Tuning a nanobody against a pomegranate protease inhibitor

The surface covered by this nanobody consisted of a helix, a neighbouring strand and nearby loops of the HPI-like protease inhibitor from Punica granatum. Glycines and alanines made the helix face fairly flat, with larger hydrophobic side chains alongside.

Target sequence: MASIDNPGKSSWPELVGKNGGVAAATIIRENPNVFVEIIPPSVTMITSDYGFNRVRVFVDDCCVVTRVPTIG

Starting binder sequence: EVQLVESGGGLVQPGGSLRLSCAASGRTFSIYNMAWYRQAPGKGRELVAGILSEDFIRYADSVKGRFTISRDNAKNTLYLQMNSLRPEDTAVYYCAAVAPGTLFNPNFLESEYSYWGQGTLVTVSS

The two are predicted to dock like this:
Amino acid sequence: MASIDNPGKSSWPELVGKNGGVAAATIIRENPNVFVEIIPPSVTMITSDYGFNRVRVFVDDCCVVTRVPTIG
Amino acid sequence: EVQLVESGGGLVQPGGSLRLSCAASGRTFSIYNMAWYRQAPGKGRELVAGILSEDFIRYADSVKGRFTISRDNAKNTLYLQMNSLRPEDTAVYYCAAVAPGTLFNPNFLESEYSYWGQGTLVTVSS
């Protein structure tokens, strides 16, 4: 599930409470092989699949990260 | 839903400066992957500059050192400061943004942008 050939960072607990755009930039800088999907409250439908190179960044109405961004 | 409105275009002499503005509606402006594109007469649209954060910015080679992209989240406004303008910079300039919930790895590709402004004309001529 996590990248075996790159066993580095797959979770960013330190980004909770940060601005979502800053968080996305940090994630890509630290793991340049992932794609980011920013999920504000206005996006009510998301897939339930698992993305091996995907990091979803959930933000509130103030653009603040509300969940730990994680590969999945 | 995001609406984008550009302003600040006009006629300017070579070597002059202009500042373009793009007013964005919506409450999640600060997280949007945004860009300026331009389209010269008879040509396709090309990237001018893209921004994900203050520390994550890309410029087209033709404008590096002359143009500066910036964003004011308090005003929901994207800017393009254009210095040392040349006749080759004559184009309609467009503001663009990636829709929320869109997967991206910021290469600032035209196909990633779903929201586009109407454009503002910049003419650089003697």

Every structure and effect described here was computed, not measured. Numbering runs sequentially along each chain rather than following an antibody scheme.

At the start, the binder's CDR1 loop lay near target N19, G20, G21, I38 and C63, and CDR2 covered the helix. CDR3 followed the strand, where binder G101 and F104 made backbone hydrogen bonds with target I38 and V36, respectively. Each trial applied substitutions to the best design so far, called the template, and was compared with it.

Trial 1 was D55S+L103E+P106R. Binder D55 had a backbone hydrogen bond to target R29, L103 lay against target F35, E37 and R54, and P106 touched target I28. The variant was predicted to bind more strongly and became the template. S55 only grazed target R29, R106 reached target P32, and E103 kept the leucine's neighbours despite the like charge of target E37. Binder F104 gained contact with target A24, while N105 lost its hydrogen bonds to the target backbone. These mixed changes did not explain the gain.

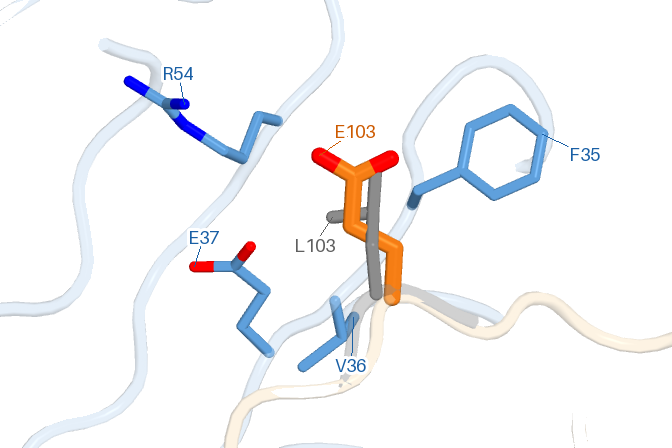
L103E beside target F35, V36, E37 and R54, with the old side chain gray, the new one orange and target residues blue. In every panel, a dashed line is a polar contact in that particular model; the text goes by what most predictions agree on, which may be fewer bonds.

Trial 2 was Y32F+L52I. Binder Y32 had no stable contact, and L52 rested on target A24, A25 and I28. With this pair, the modelled association seemed to improve, and both were kept. F32 settled against target G20, G21, I38 and C63, while I52 touched target A24 and A25. Binder F29 and S30 also reached target P40. Losing the hydroxyl may have suited the ring to this nonpolar patch, though the trial did not separate the two substitutions.

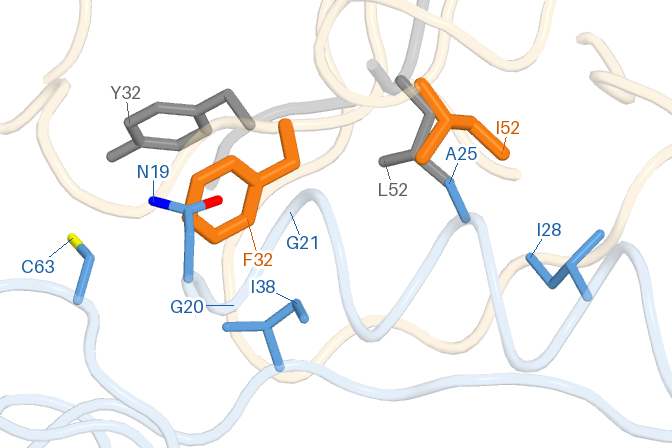
Y32F and L52I with target G20, G21, A25, I28, I38 and C63.

Trial 3, N33S+N107D+Y113M, changed three binder residues that had no lasting contact with the target. By prediction, it probably left the binder holding more tightly, and all three were carried forward. The new residues made no stable contacts either. Binder I52 gained target I28, while F29 lost target P40 and E103 lost target R54. Any benefit was presumably indirect, perhaps through loop shape.

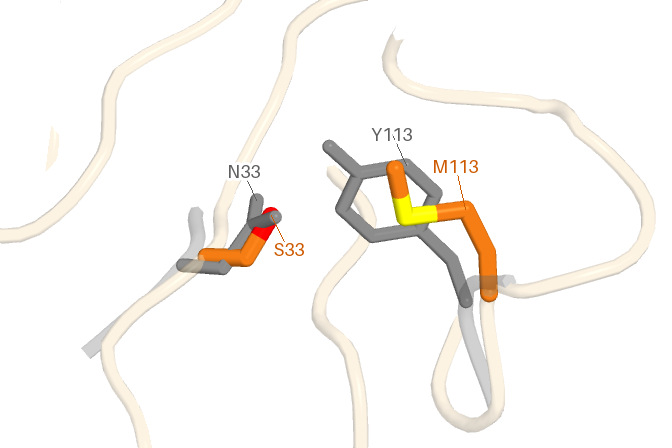
N33S and Y113M, with no target residue near enough to be drawn.

Trial 4 was F29Y+E103M. Binder F29 touched target D61, C62 and C63, and E103 lay against target F35 and E37. The variant was expected to bind on par with the template, which stayed unchanged. Y29 lost target C62, and M103 added target R54. Removing the acid beside target E37 brought no net gain, so either that repulsion cost little or the two substitutions offset each other.

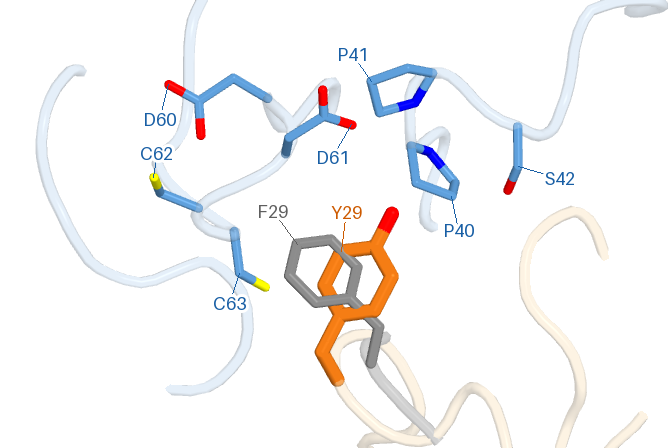
F29Y near target P40, D61, C62 and C63.

Trial 5 was N105L+R106Y+L109Q, all in CDR3. Binder N105 leaned on target F35, R106 touched target I28 and P32, and L109 brushed target F35. With these changes, the predicted association seemed to deteriorate sharply, and they were dropped. The variant could not be placed reliably on the target, so its contacts were unknown. Asparagine often stabilises turns, and losing it may have unsettled the loop.

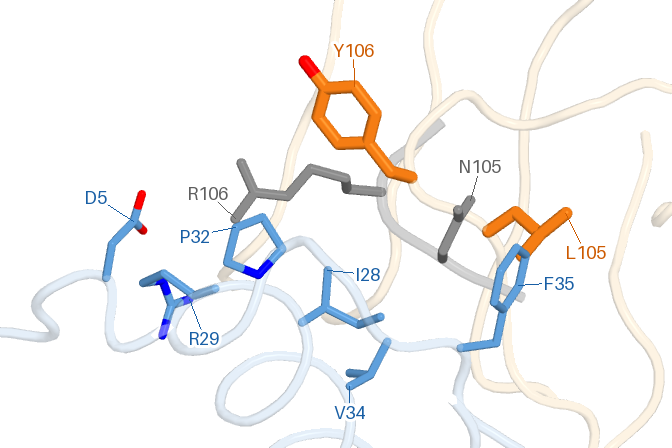
N105L and R106Y laid onto the template's pose, near target I28, P32, V34 and F35.

Trial 6 was I52L alone, restoring the starting residue where the isoleucine touched target A24, A25 and I28. In the prediction, this probably left the binder attached far less tightly, so I52 stayed. Leucine reached the same partners, but CDR1 contacts shifted. Binder T28 gained target C63, S30 a hydrogen bond to target N19, and I31 target G20, while F29 lost target D61 and C63 and S30 lost target P40. Isoleucine branches closer to the backbone and may have fitted the flat helix face better.

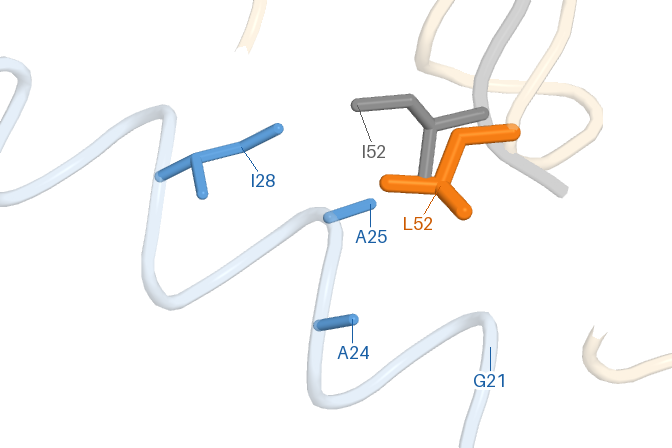
I52L facing target G21, A24, A25 and I28.

Trial 7 was F56L, at a CDR2 residue that lay on target I28 and R29. The variant was predicted to show stronger binding and became the template. L56 touched target A25 and I28, suggesting that a smaller aliphatic side chain nestled better against the helix. CDR1 contacts shifted just as in trial 6, with the opposite outcome, so that shift alone explained neither result.

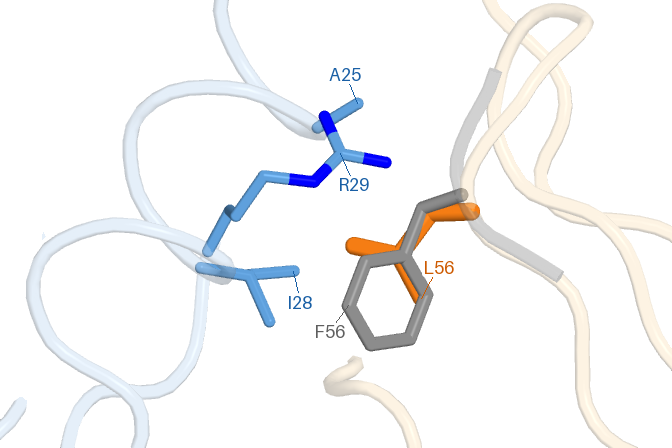
F56L beside target A25, I28 and R29.

Trial 8 was I31T+G101H. Binder I31 touched target G20, I38 and C63, and G101 had its backbone bond with target I38. With this pair, the computed association seemed to deteriorate, and neither was kept. H101 preserved the backbone bond, hydrogen-bonded to target E37 and reached target I39, V43 and I46. T31, however, had no stable contact, and binder T28 and S30 lost their partners. The CDR1 losses may have outweighed the histidine's gains, even though binder F32 picked up target G20 and G21.

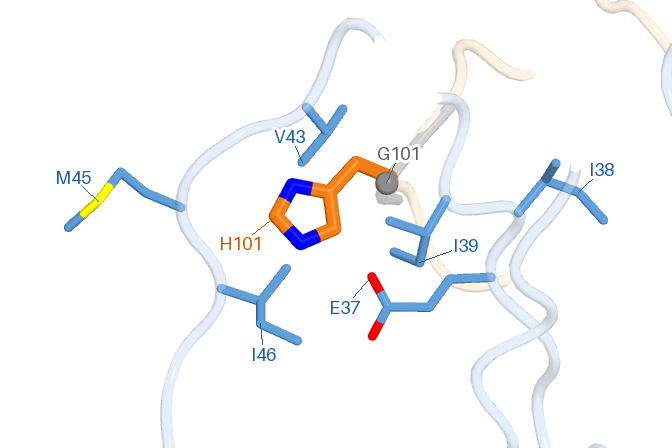
G101H with target E37, I38, I39, V43 and I46.

Trial 9 was I52R+E103D+N105I. Binder I52 touched target A25, E103 touched target F35, E37 and R54, and N105 also met target F35. As modelled, the set probably left the binder holding much less tightly, and it was discarded. No dependable arrangement of the complex emerged. A long, charged arginine plausibly suited the nonpolar helix face poorly, but either CDR3 change could have contributed.

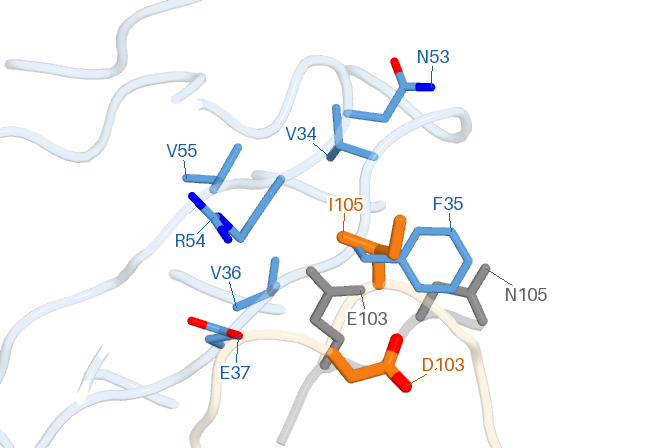
E103D and N105I laid onto the template's pose, near target F35, E37 and R54.

Trial 10 was F104R alone. The binder's phenylalanine sat among target A24, I28, V36 and I38, with its backbone bonded to target V36. The variant was expected to bind far more weakly and was rejected. It found no well-defined position on the target. The ring had bridged helix and strand, and arginine would probably have put an unpaired charge into that hydrophobic patch.

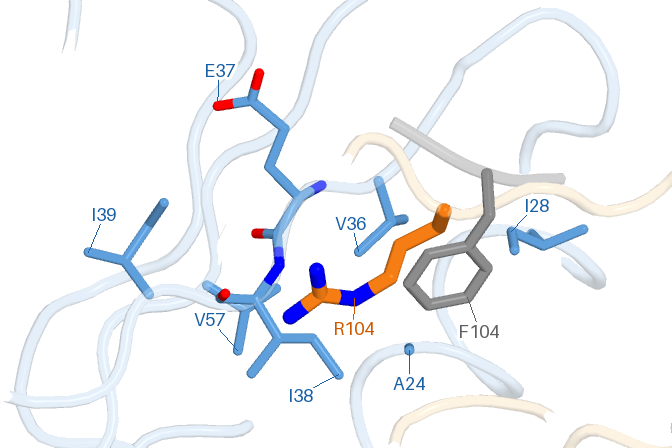
F104R laid onto the template's pose, among target A24, I28, V36 and I38.

Trial 11 was S53F+E103Y+F104P. Binder S53 skimmed target G21, V22 and A25, E103 lay by target F35, E37 and R54, and F104 covered the hydrophobic patch. With these substitutions, the modelled association seemed to deteriorate greatly, and the template stood. The binder's placement was uncertain. Proline lacks both an aromatic ring and a backbone NH, so it could have disrupted packing and strand pairing together, although its effect was not isolated.

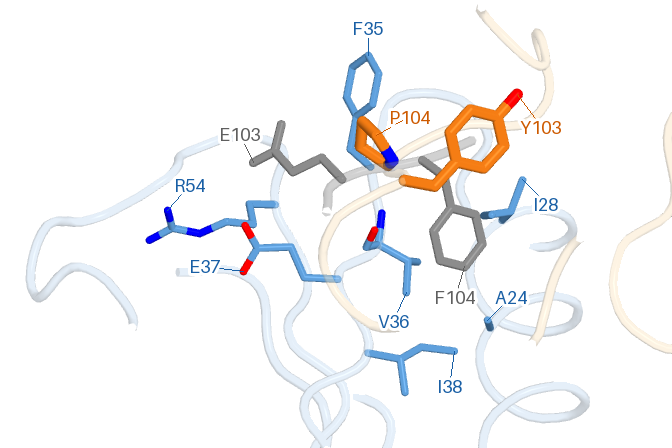
E103Y and F104P laid onto the template's pose, with target I28, F35, V36, E37 and R54.

Trial 12 was S55W+T102R+N105L. Binder S55 had a backbone hydrogen bond to target R29, T102 lightly touched target V36 and E37, and N105 rested on target F35. The combination probably loosened the predicted binding a great deal, and it was not adopted. There was no trustworthy complex to inspect. N105L had also appeared in trial 5, but here two bulky newcomers offered an equally plausible cause.

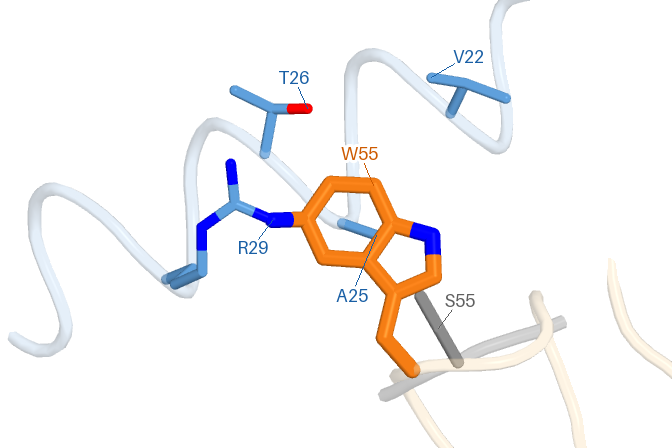
S55W near target V22, A25, T26 and R29.

Trial 13 was I52L+L56F+N105S. Binder I52 touched target A25, L56 target A25 and I28, and N105 target F35. The variant was predicted to show much weaker binding and was set aside. All three positions kept their partners, and F56 added target R29, while CDR1 contacts rearranged again. Trials 6 and 7 had already disfavored both restored CDR2 residues, so they may have accounted for the loss without any harm from the serine.

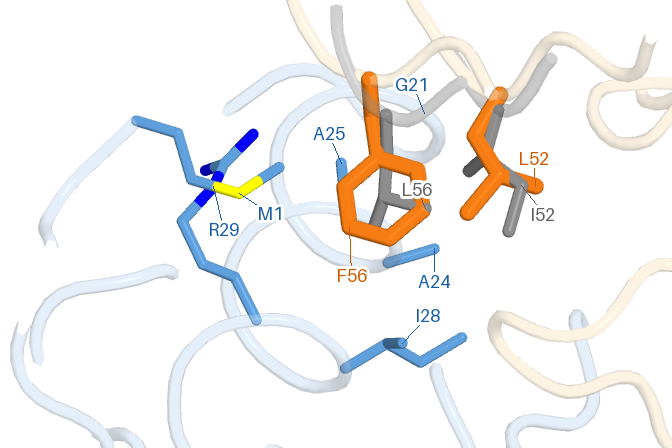
I52L and L56F against target A24, A25, I28 and R29.

Trial 14 was L56T+F104G+N105P. Binder L56 lay on target A25 and I28, F104 spanned the target's helix and strand, and N105 touched target F35. With this trio, the computed association seemed to worsen severely, and none was retained. No reliable binding geometry was found. Glycine removed the ring and threonine offered less nonpolar surface, probably stripping packing from around target I28, while proline may have bent CDR3.

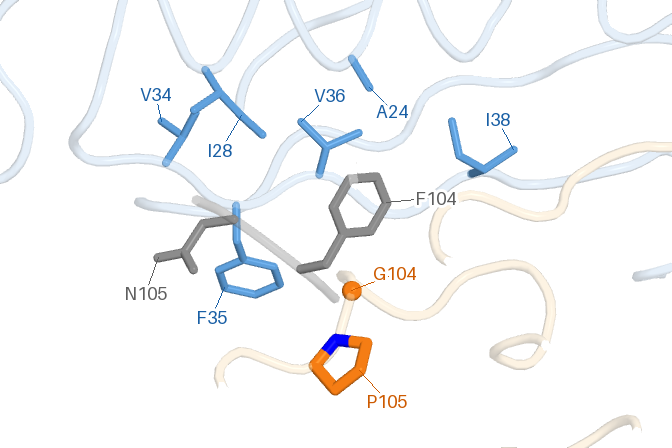
F104G and N105P with target A24, I28, F35, V36 and I38.

Trial 15 was P100A+G101A+E103H. Binder P100 rested on target P40, G101 paired with the backbone of target I38, and E103 touched target F35, E37 and R54. By prediction, these probably left the binder gripping far less tightly, so the template remained. The new contacts could not be established. The proline and glycine may have shaped CDR3 for pairing with the strand, though the histidine could also have been responsible.

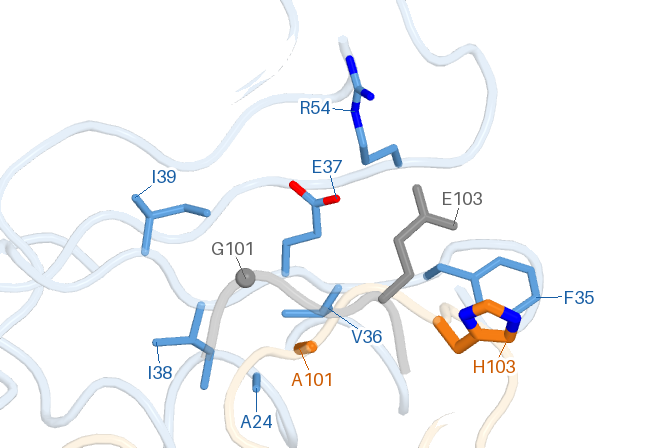
G101A and E103H laid onto the template's pose, along target F35, E37, I38 and R54.

Trial 16 was I31E+I52T+F104A. Binder I31 touched target G20, I38 and C63, I52 met target A25, and F104 sat among target A24, I28, V36 and I38. The variant was expected to show far weaker binding and was dropped. It had no convincing placement. Each CDR lost hydrophobic bulk at once, a likely cause that could not be divided among the three substitutions.

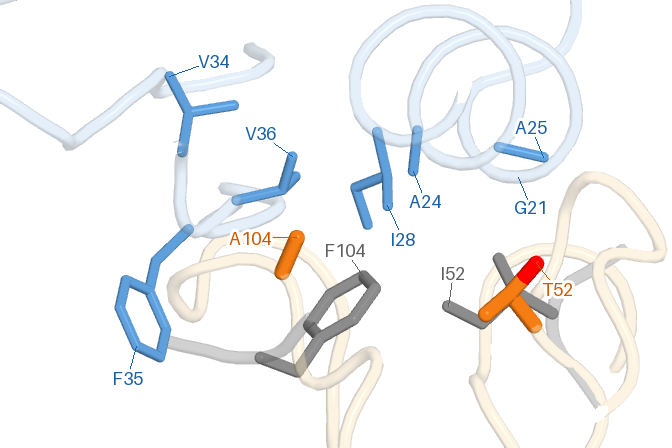
I52T and F104A laid onto the template's pose, with target A24, A25, I28 and V36.

Trial 17 was T28H+T102V+R106D. Binder T28 touched target C63, T102 grazed target V36 and E37, and R106 lay on target I28. With these changes, the predicted association seemed to hold, and the template was left as it was. Each new residue kept its predecessor's contacts. Even a charge reversal was accommodated, suggesting that these positions were fairly permissive.

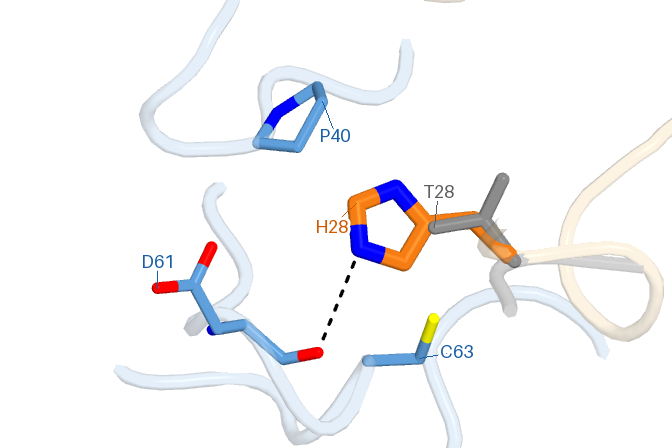
T28H near target P40, D61 and C63.

The best design overall was the template established in trial 7, carrying Y32F+N33S+L52I+D55S+F56L+L103E+P106R+N107D+Y113M. It was predicted to bind far better than the starting nanobody, with a confidently modelled interface.

Final binder sequence: EVQLVESGGGLVQPGGSLRLSCAASGRTFSIFSMAWYRQAPGKGRELVAGIISESLIRYADSVKGRFTISRDNAKNTLYLQMNSLRPEDTAVYYCAAVAPGTEFNRDFLESEMSYWGQGTLVTVSS

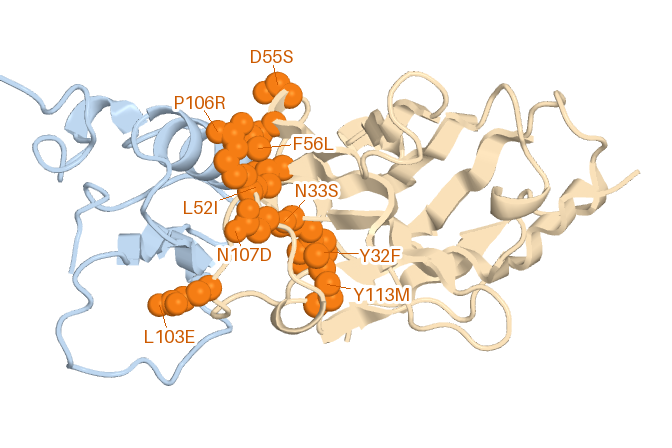
The whole final complex, with the target pale blue, the binder pale orange and side chains that differ from the start as orange spheres.

Against this target, the predictions favored well-fitted hydrophobic side chains beside backbone pairing with the strand. The clearest evidence came from single substitutions: phenylalanine over arginine at binder position 104, between helix and strand, and isoleucine over leucine at 52 and leucine over phenylalanine at 56, both on the helix. Combined substitutions gave more tentative support to hydrophobic I31 and F32 in the binder's CDR1, and to keeping P100, G101 and N105 in CDR3. Binder positions 28, 102 and 106 appeared more forgiving, and 103 accommodated glutamate or methionine.

The predictions argued against charge or lost bulk at binder position 104 and, less certainly, against polar residues at 31 and 52 or changes likely to distort the CDR3 backbone beside target V36 and I38. Extra contacts did not by themselves mean better predicted binding, and the shape of a side chain appeared to matter even when its partners stayed the same.